The target is a DUF1801 domain-containing protein from Ideonella.

Target sequence: MRHAGRNKALVASWIDFLSPPLRELAESVRRQVRQAGPELAESIQWGKLVFSVDSLPVLALVPARGHLNLQMLQGAHWPAAVLAERPALGGARQWRLDPAAAVDPVLLEMVVSAALVQARERLDRSPPRRDEP

Starting minibinder: SHLSPEAKVRRLFRYFGRPPNQVNVDSDAGLSEEDFEAFKRRISGVPNWEEKLDKALAAIEAAQ

Modelled complex:
């Protein structure tokens, strides 16, 4: 899709303007999110890298000073397996990602899967009838 | 784009520099000169930022 190709270039440019230590982290997270959720569309909204399913935003990668935050959107909950490994996420909407620490790819995949499941449940429960364009 | 360097940075700021809670990408509402100065400091530390700025503006234009 030509629209999707334009967003890939836009996201790459957004990453270019992150602080140097955050670029490798952002590229790694972006790659892993797309691998775990190939149906996710990426865009830049509100200065954030936003991942959406059927135009519903479900995850965002948010720049901060010295770190990135991975944000669950739409009121989604962290999966129990992720909370078992990272109890501090309980009650939080954001997972702090530091460039000095590797992101556990198994935990990230679980987050993406949970975000997709919860987004689909939300869409099914109260659909303002959105078909895939 | 044949904008001056500062005009290019201000255009990029409208798309990449917004505070996290902003929802309107085509408006300067809620963006301050202090935010713009902080953004300029951020991009000035990026290697080859002038070339990357042109690339980013081209990508924004293509996405419109």
């Amino acid at each position: 899709m030509r629209h999707a190709g334009r967003n890939k270039a836009l996201v790459a440019s957004w990453i270019d303007f992150l602080s140097p230590p955050l670029r490798e982290l952002a590229e790694s997270v972006r790659r892993q999110v797309r691998q775990a959720g190939p149906e996710l569309a990426e865009s830049i909204q509100w200065g954030k890298l936003v991942f959406s399913v059927d135009s519903l935003p479900v995850l965002a990668l948010v720049p901060a000073r010295g770190h990135l935050n991975l944000q669950m959107l739409q009121g989604a909950h962290w999966p129990a397996a992720v909370l078992a490994e990272r109890p501090a996420l309980g009650g939080a909407r954001q997972w702090r990602l530091d460039p000095a620490a590797a992101v556990d790819p198994v935990l990230l995949e679980m987050v993406v899967s949970a975000a997709l499941v919860q987004a689909r449940e939300r869409l099914d429960r109260s659909p303002p009838r959105r078909d895939e364009p | 784009s044949h904008l001056s360097p500062e005009a290019k940075v201000r255009r990029l700021f409208r798309y990449f520099g917004r505070p996290p809670n902003q929802v309107n990408v085509d408006s300067d509402a809620g963006l301050s000169e202090e935010d713009f100065e902080a953004f300029k400091r951020r991009i000035s530390g990026v290697p080859n930022w002038e070339e990357k700025l042109d690339k980013a503006l081209a990508a924004i234009e293509a996405a419109q």

All structures and outcomes here come from computation, not from laboratory measurement.

Q: Say we change the binder's Ala59 to Pro. Is the prediction a gain, a loss or no real change in binding?

A: A loss. In helix 3, Ala59 rests against target Ala9 and Leu10, while proline keeps only Ala9. The binder shifts, and its Ala62 loses a backbone hydrogen bond to target Arg6. Proline lacks a backbone NH and probably distorts the helix.

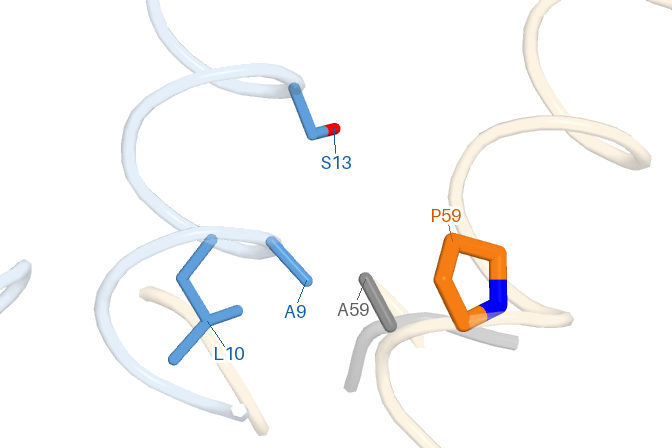
Ala59 to Pro, with the old side chain gray, the new one orange, and target Ala9, Leu10 and Ser13 blue. In every panel, a dashed line is a polar contact in that particular model; the description keeps to bonds found in a majority of the models.

Q: How would Ala56 to Pro change the modelled interaction?

A: It would weaken it. Ala56 lies against target Phe17, but with proline the binder cannot be placed reliably. Disruption of helix 3 is again a likely cause.

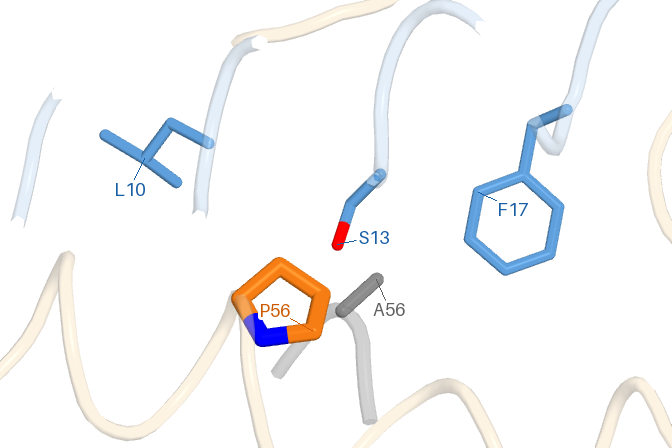
Ala56 to Pro, with target Leu10, Ser13 and Phe17.

Q: If the baseline, the best design so far, acquires Arg18 to Glu, which way does predicted binding move?

A: Upward, and this variant becomes the baseline. The loop arginine only grazes target Trp46 and Gly47, whereas glutamate forms a salt bridge with target Arg6. The binder repositions, and its Phe16 gains backbone hydrogen bonds to target Trp46 and Gly47, though some contacts with target Phe17 and Ala9 go. Removing a positive charge near Arg6 may help.

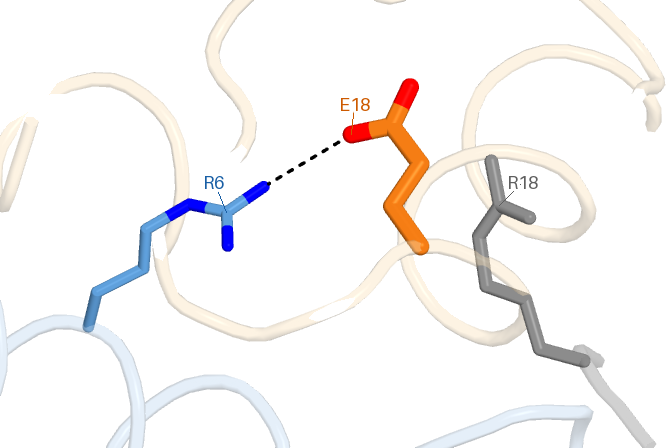
Arg18 to Glu near target Arg6, with the old binder laid onto the new pose.

Q: Is predicted binding preserved, improved or reduced following Gly17 to Trp?

A: Greatly improved, and the substitution is kept. At the end of helix 1, glycine hardly reaches target Trp46 and Gly47. Tryptophan lies against both, probably covering surface that glycine leaves exposed.

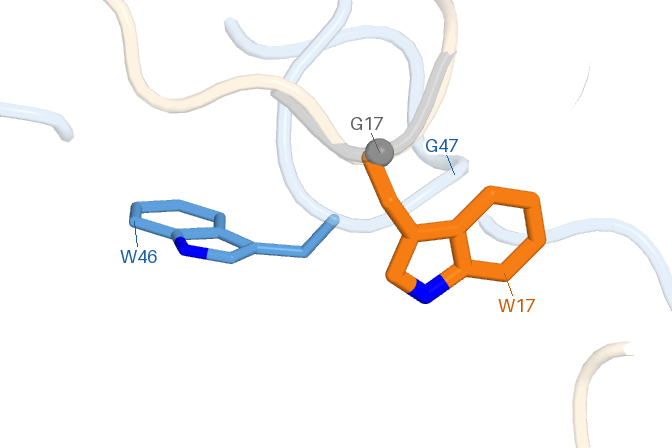
Gly17 to Trp, with target Trp46 and Gly47.

Q: Say we combine Leu12 to Val with Tyr15 to Arg. Gain, loss or no real change in predicted binding?

A: A loss. In helix 1, the shorter valine nearly loses leucine's contact with target Phe17. Arginine reaches target Leu10 and hydrogen-bonds to the backbone of target Ile44, where tyrosine made little contact. The binder shifts, and its Lys52 loses a salt bridge to target Asp16. Either substitution could be responsible.

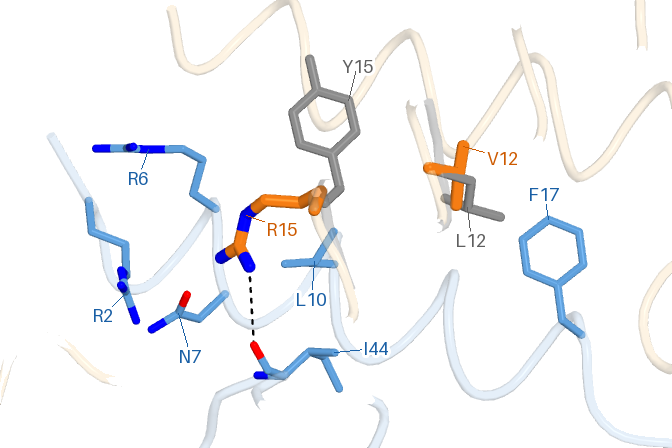
Leu12 to Val and Tyr15 to Arg, with target residues including Leu10, Phe17 and Ile44.

Q: How would Val46 to Ile change the computed interaction?

A: It likely wouldn't, so valine stays. Both side chains meet target Phe17 from a binder loop, and the extra carbon appears to add little.

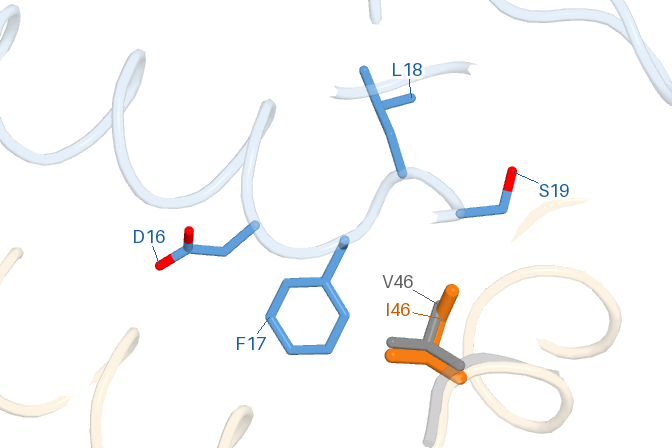
Val46 to Ile, with target Asp16, Phe17, Leu18 and Ser19.

Q: If the baseline acquires Glu18 to Tyr and Ala59 to Ser, which way does predicted binding move?

A: Upward, and both are carried forward. In the current baseline, Glu18 no longer pairs with target Arg6. Tyrosine only brushes target Ile44 and Gln45, and serine, like the alanine it replaces, scarcely meets target Ala9. Nearby, binder Tyr15 gains contact with target Leu10, binder Trp17 gains a backbone hydrogen bond to target Trp46, and binder Pro19 replaces Pro20 against target Gln45. The benefit may be indirect, and neither substitution can be credited alone.

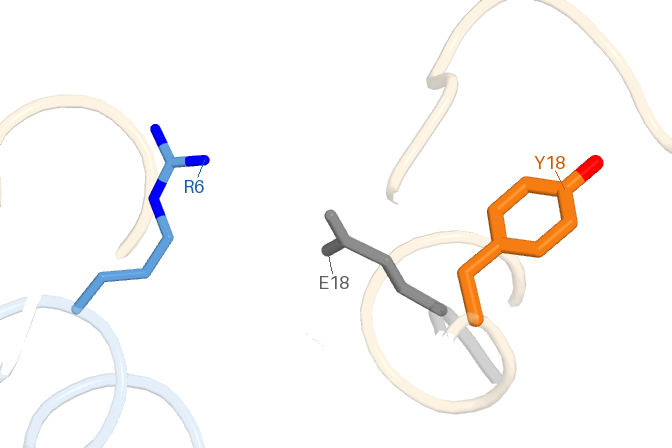
Glu18 to Tyr, with target Arg6.

Q: Is predicted binding preserved, improved or reduced following Phe16 to Leu and Glu61 to Leu?

A: Reduced. From helix 1, Phe16 nestles among target Leu10, Ser13, Trp14 and Ile44. Leucine keeps the backbone hydrogen bonds but loses Ser13 and Trp14. Binder position 61, in helix 3, has no consistent target contact either way, so the missing ring is the likelier cause, though it is not tested alone.

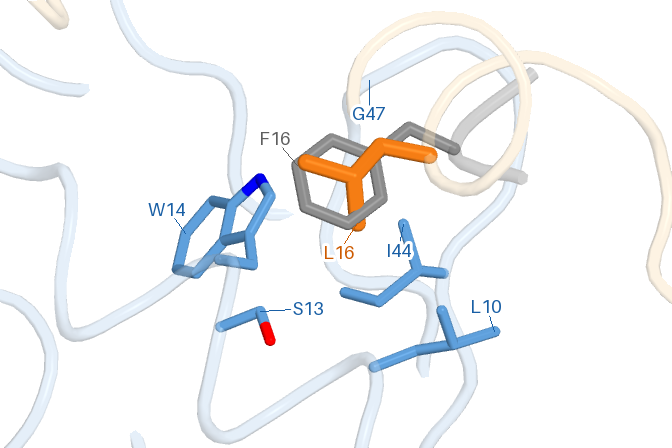
Phe16 to Leu, with target Leu10, Ser13, Trp14, Ile44 and Gly47.

Q: Say we introduce Ile60 to Arg. Should we expect a gain, a loss or no real change?

A: A large predicted loss. Ile60, in helix 3, fits against target Arg6, Ala9 and Leu10, and arginine only skims them. A flexible, positive side chain probably suits this nonpolar contact poorly, especially beside another arginine.

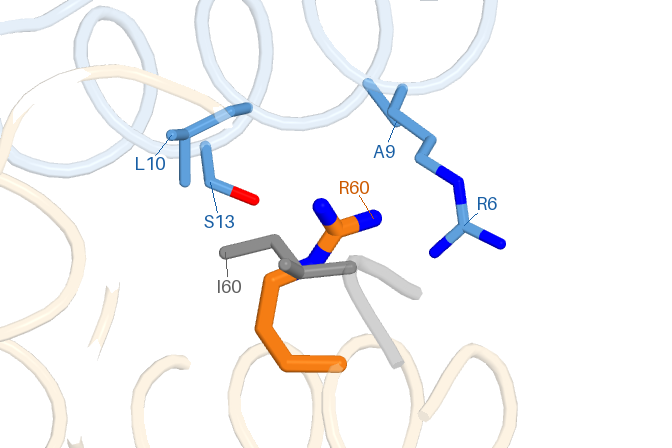
Ile60 to Arg, with target Arg6, Ala9, Leu10 and Ser13.

Q: How would Ile43 to Pro change the modelled interaction?

A: It would weaken it sharply. Ile43 presses on target Phe17 from helix 2. Proline makes no lasting contact and may also deform the helix.

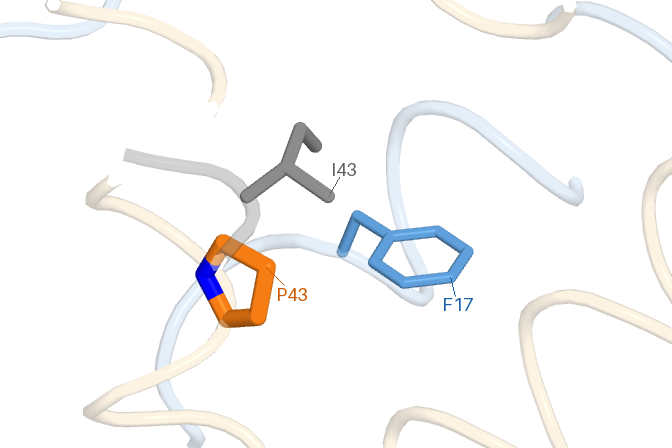
Ile43 to Pro, with target Phe17.

Q: If the baseline takes on Trp17 to Asn and Pro20 to Ala, where does predicted binding go?

A: Downward. Asparagine still touches target Trp46 and keeps the backbone bond to it, but trades packing against target Gly47 for a hydrogen bond. In the loop, alanine meets target Arg6, where proline made only glancing contacts. Binder Tyr15 also loses target Leu10. Losing the aromatic ring is a plausible cause, but the two effects cannot be separated.

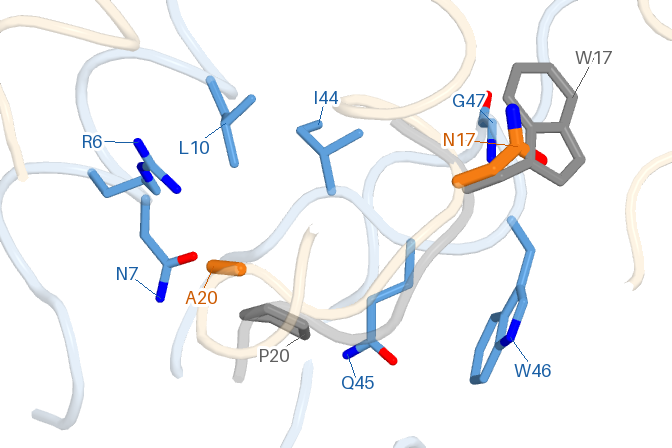
Trp17 to Asn and Pro20 to Ala, with target residues including Arg6, Trp46 and Gly47.

Q: Is computed binding preserved, improved or reduced following Phe16 to Ile and Ala56 to Arg?

A: Greatly reduced. Isoleucine loses target Leu10 and Ser13, along with the backbone bond to target Trp46. Arginine adds contacts with target Ala12, Ser13 and Phe17 and a salt bridge to target Asp16. These may fail to offset the missing ring, or the bulk at binder position 56 may itself be costly.

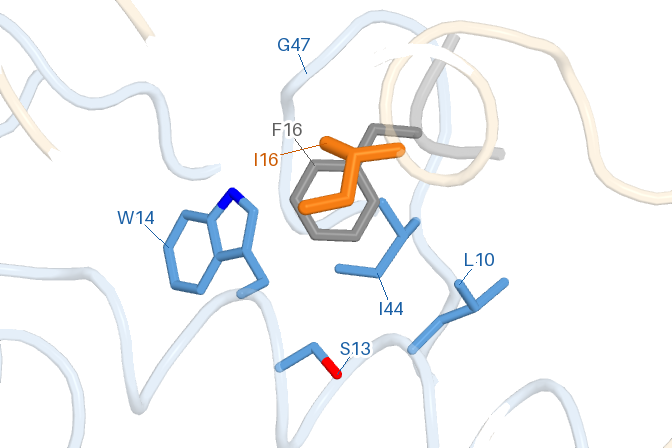
Phe16 to Ile, with target Leu10, Ser13, Trp14, Ile44 and Gly47.

Q: Say we pair Phe16 to Leu with Ala56 to Leu. Gain, loss or no real change in predicted binding?

A: A large loss. Binder Leu16 again misses target Ser13 and Trp14, and now also loses the backbone bond to target Trp46. Binder Leu56 meets target Ser13 and Phe17 more fully than alanine, but binder Lys52 loses its salt bridge. The drop exceeds that of the earlier Leu16 variant, hinting that a large residue at 56 fits poorly.

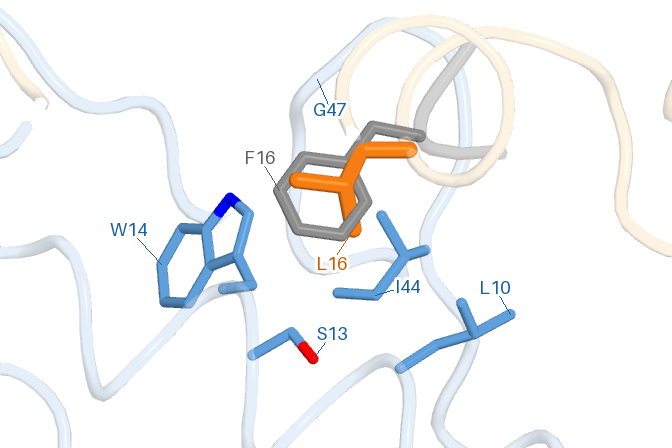
Phe16 to Leu, with target Leu10, Ser13, Trp14, Ile44 and Gly47.

Q: How would Tyr15 to Phe change the predicted interaction?

A: Probably very little, and tyrosine stays. Either ring leans on target Leu10 from helix 1, suggesting that the hydroxyl is dispensable.

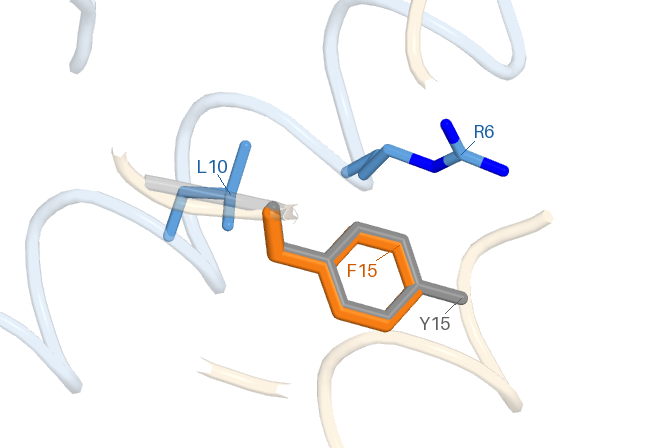
Tyr15 to Phe, with target Arg6 and Leu10.

Q: If the baseline acquires Ile43 to Phe, which way does modelled binding move?

A: Steeply downward. Both residues contact target Phe17, so the contacts do not explain the drop. The larger ring may fit poorly between helix 2 and the target.

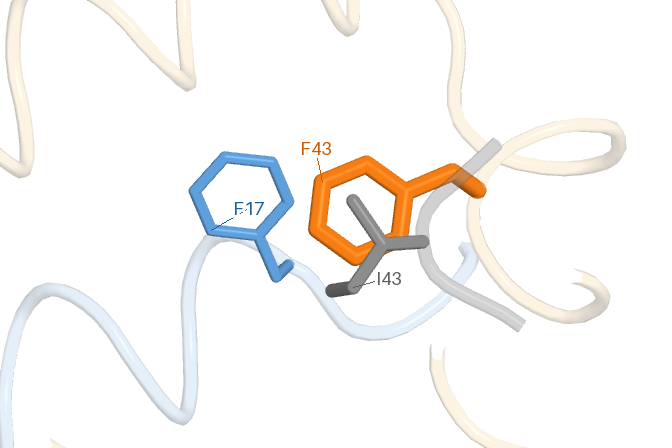
Ile43 to Phe, with target Phe17.

Q: Is predicted binding preserved, improved or reduced following Leu53 to Ser?

A: Preserved, and the baseline keeps leucine. Either residue at this helix 3 position only grazes target Phe17, so there is apparently little to lose.

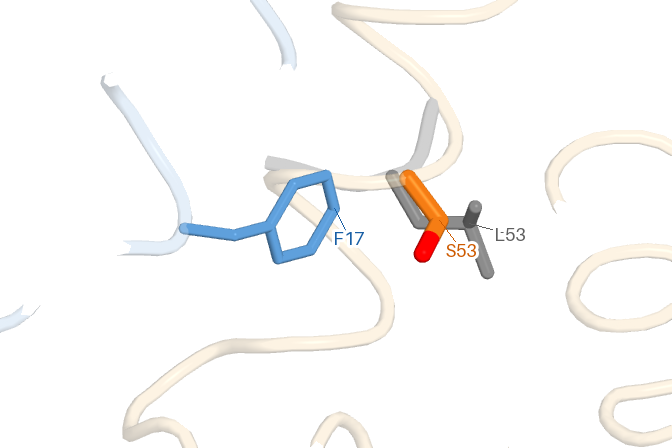
Leu53 to Ser, with target Phe17.

Q: Say we change the binder's Trp17 to Phe. Gain, loss or no real change in predicted binding?

A: No real change, so tryptophan stays. Phenylalanine covers target Trp46 and Gly47 and keeps the backbone bond to Trp46. A single aromatic ring seems sufficient.

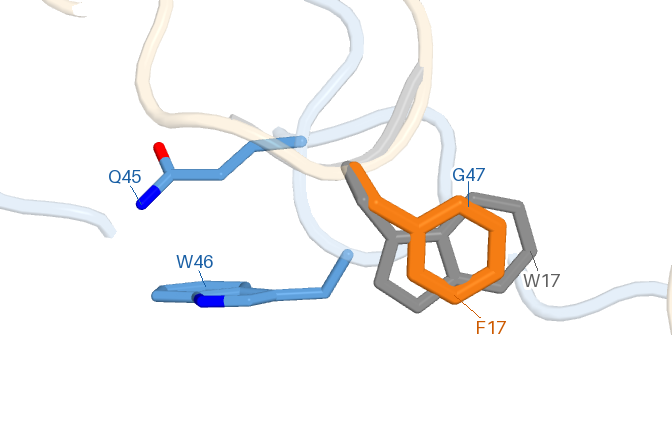
Binder Trp17 to Phe, with target Gln45, Trp46 and Gly47.

Q: Which design comes out best overall?

A: The one carrying Gly17 to Trp, Arg18 to Tyr (by way of Glu) and Ala59 to Ser. It is predicted to bind far better than the starting design, and its interface is modelled with confidence.

Final sequence: SHLSPEAKVRRLFRYFWYPPNQVNVDSDAGLSEEDFEAFKRRISGVPNWEEKLDKALASIEAAQ

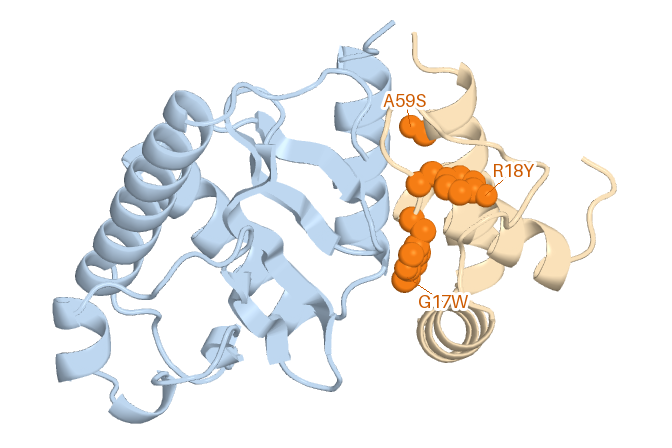
The final complex, with the target pale blue, the binder pale orange and side chains that differ from the start as orange spheres.

Q: What does this target want from a binder?

A: The predictions favor aromatic residues at the end of binder helix 1. Phe16 sits among target Leu10, Ser13, Trp14 and Ile44 while its backbone bonds to target Trp46 and Gly47. Trp or Phe at 17 covers that same target loop, and Tyr or Phe at 15 meets target Leu10.

They also favor aliphatic side chains around target Phe17, supplied by binder Leu12, Ile43 and Val or Ile at 46. Binder Ile60 lies against target Arg6, Ala9 and Leu10, and binder Lys52 pairs with target Asp16. At binder position 18, Glu fares better than Arg, and Tyr together with Ser59 does better still.

The predictions argue against proline at helical positions 43, 56 and 59, arginine at 60 and phenylalanine at 43. Replacing Phe16 with an aliphatic residue, Trp17 with Asn or Leu12 with Val also looks unfavorable, though each is seen only alongside a second substitution.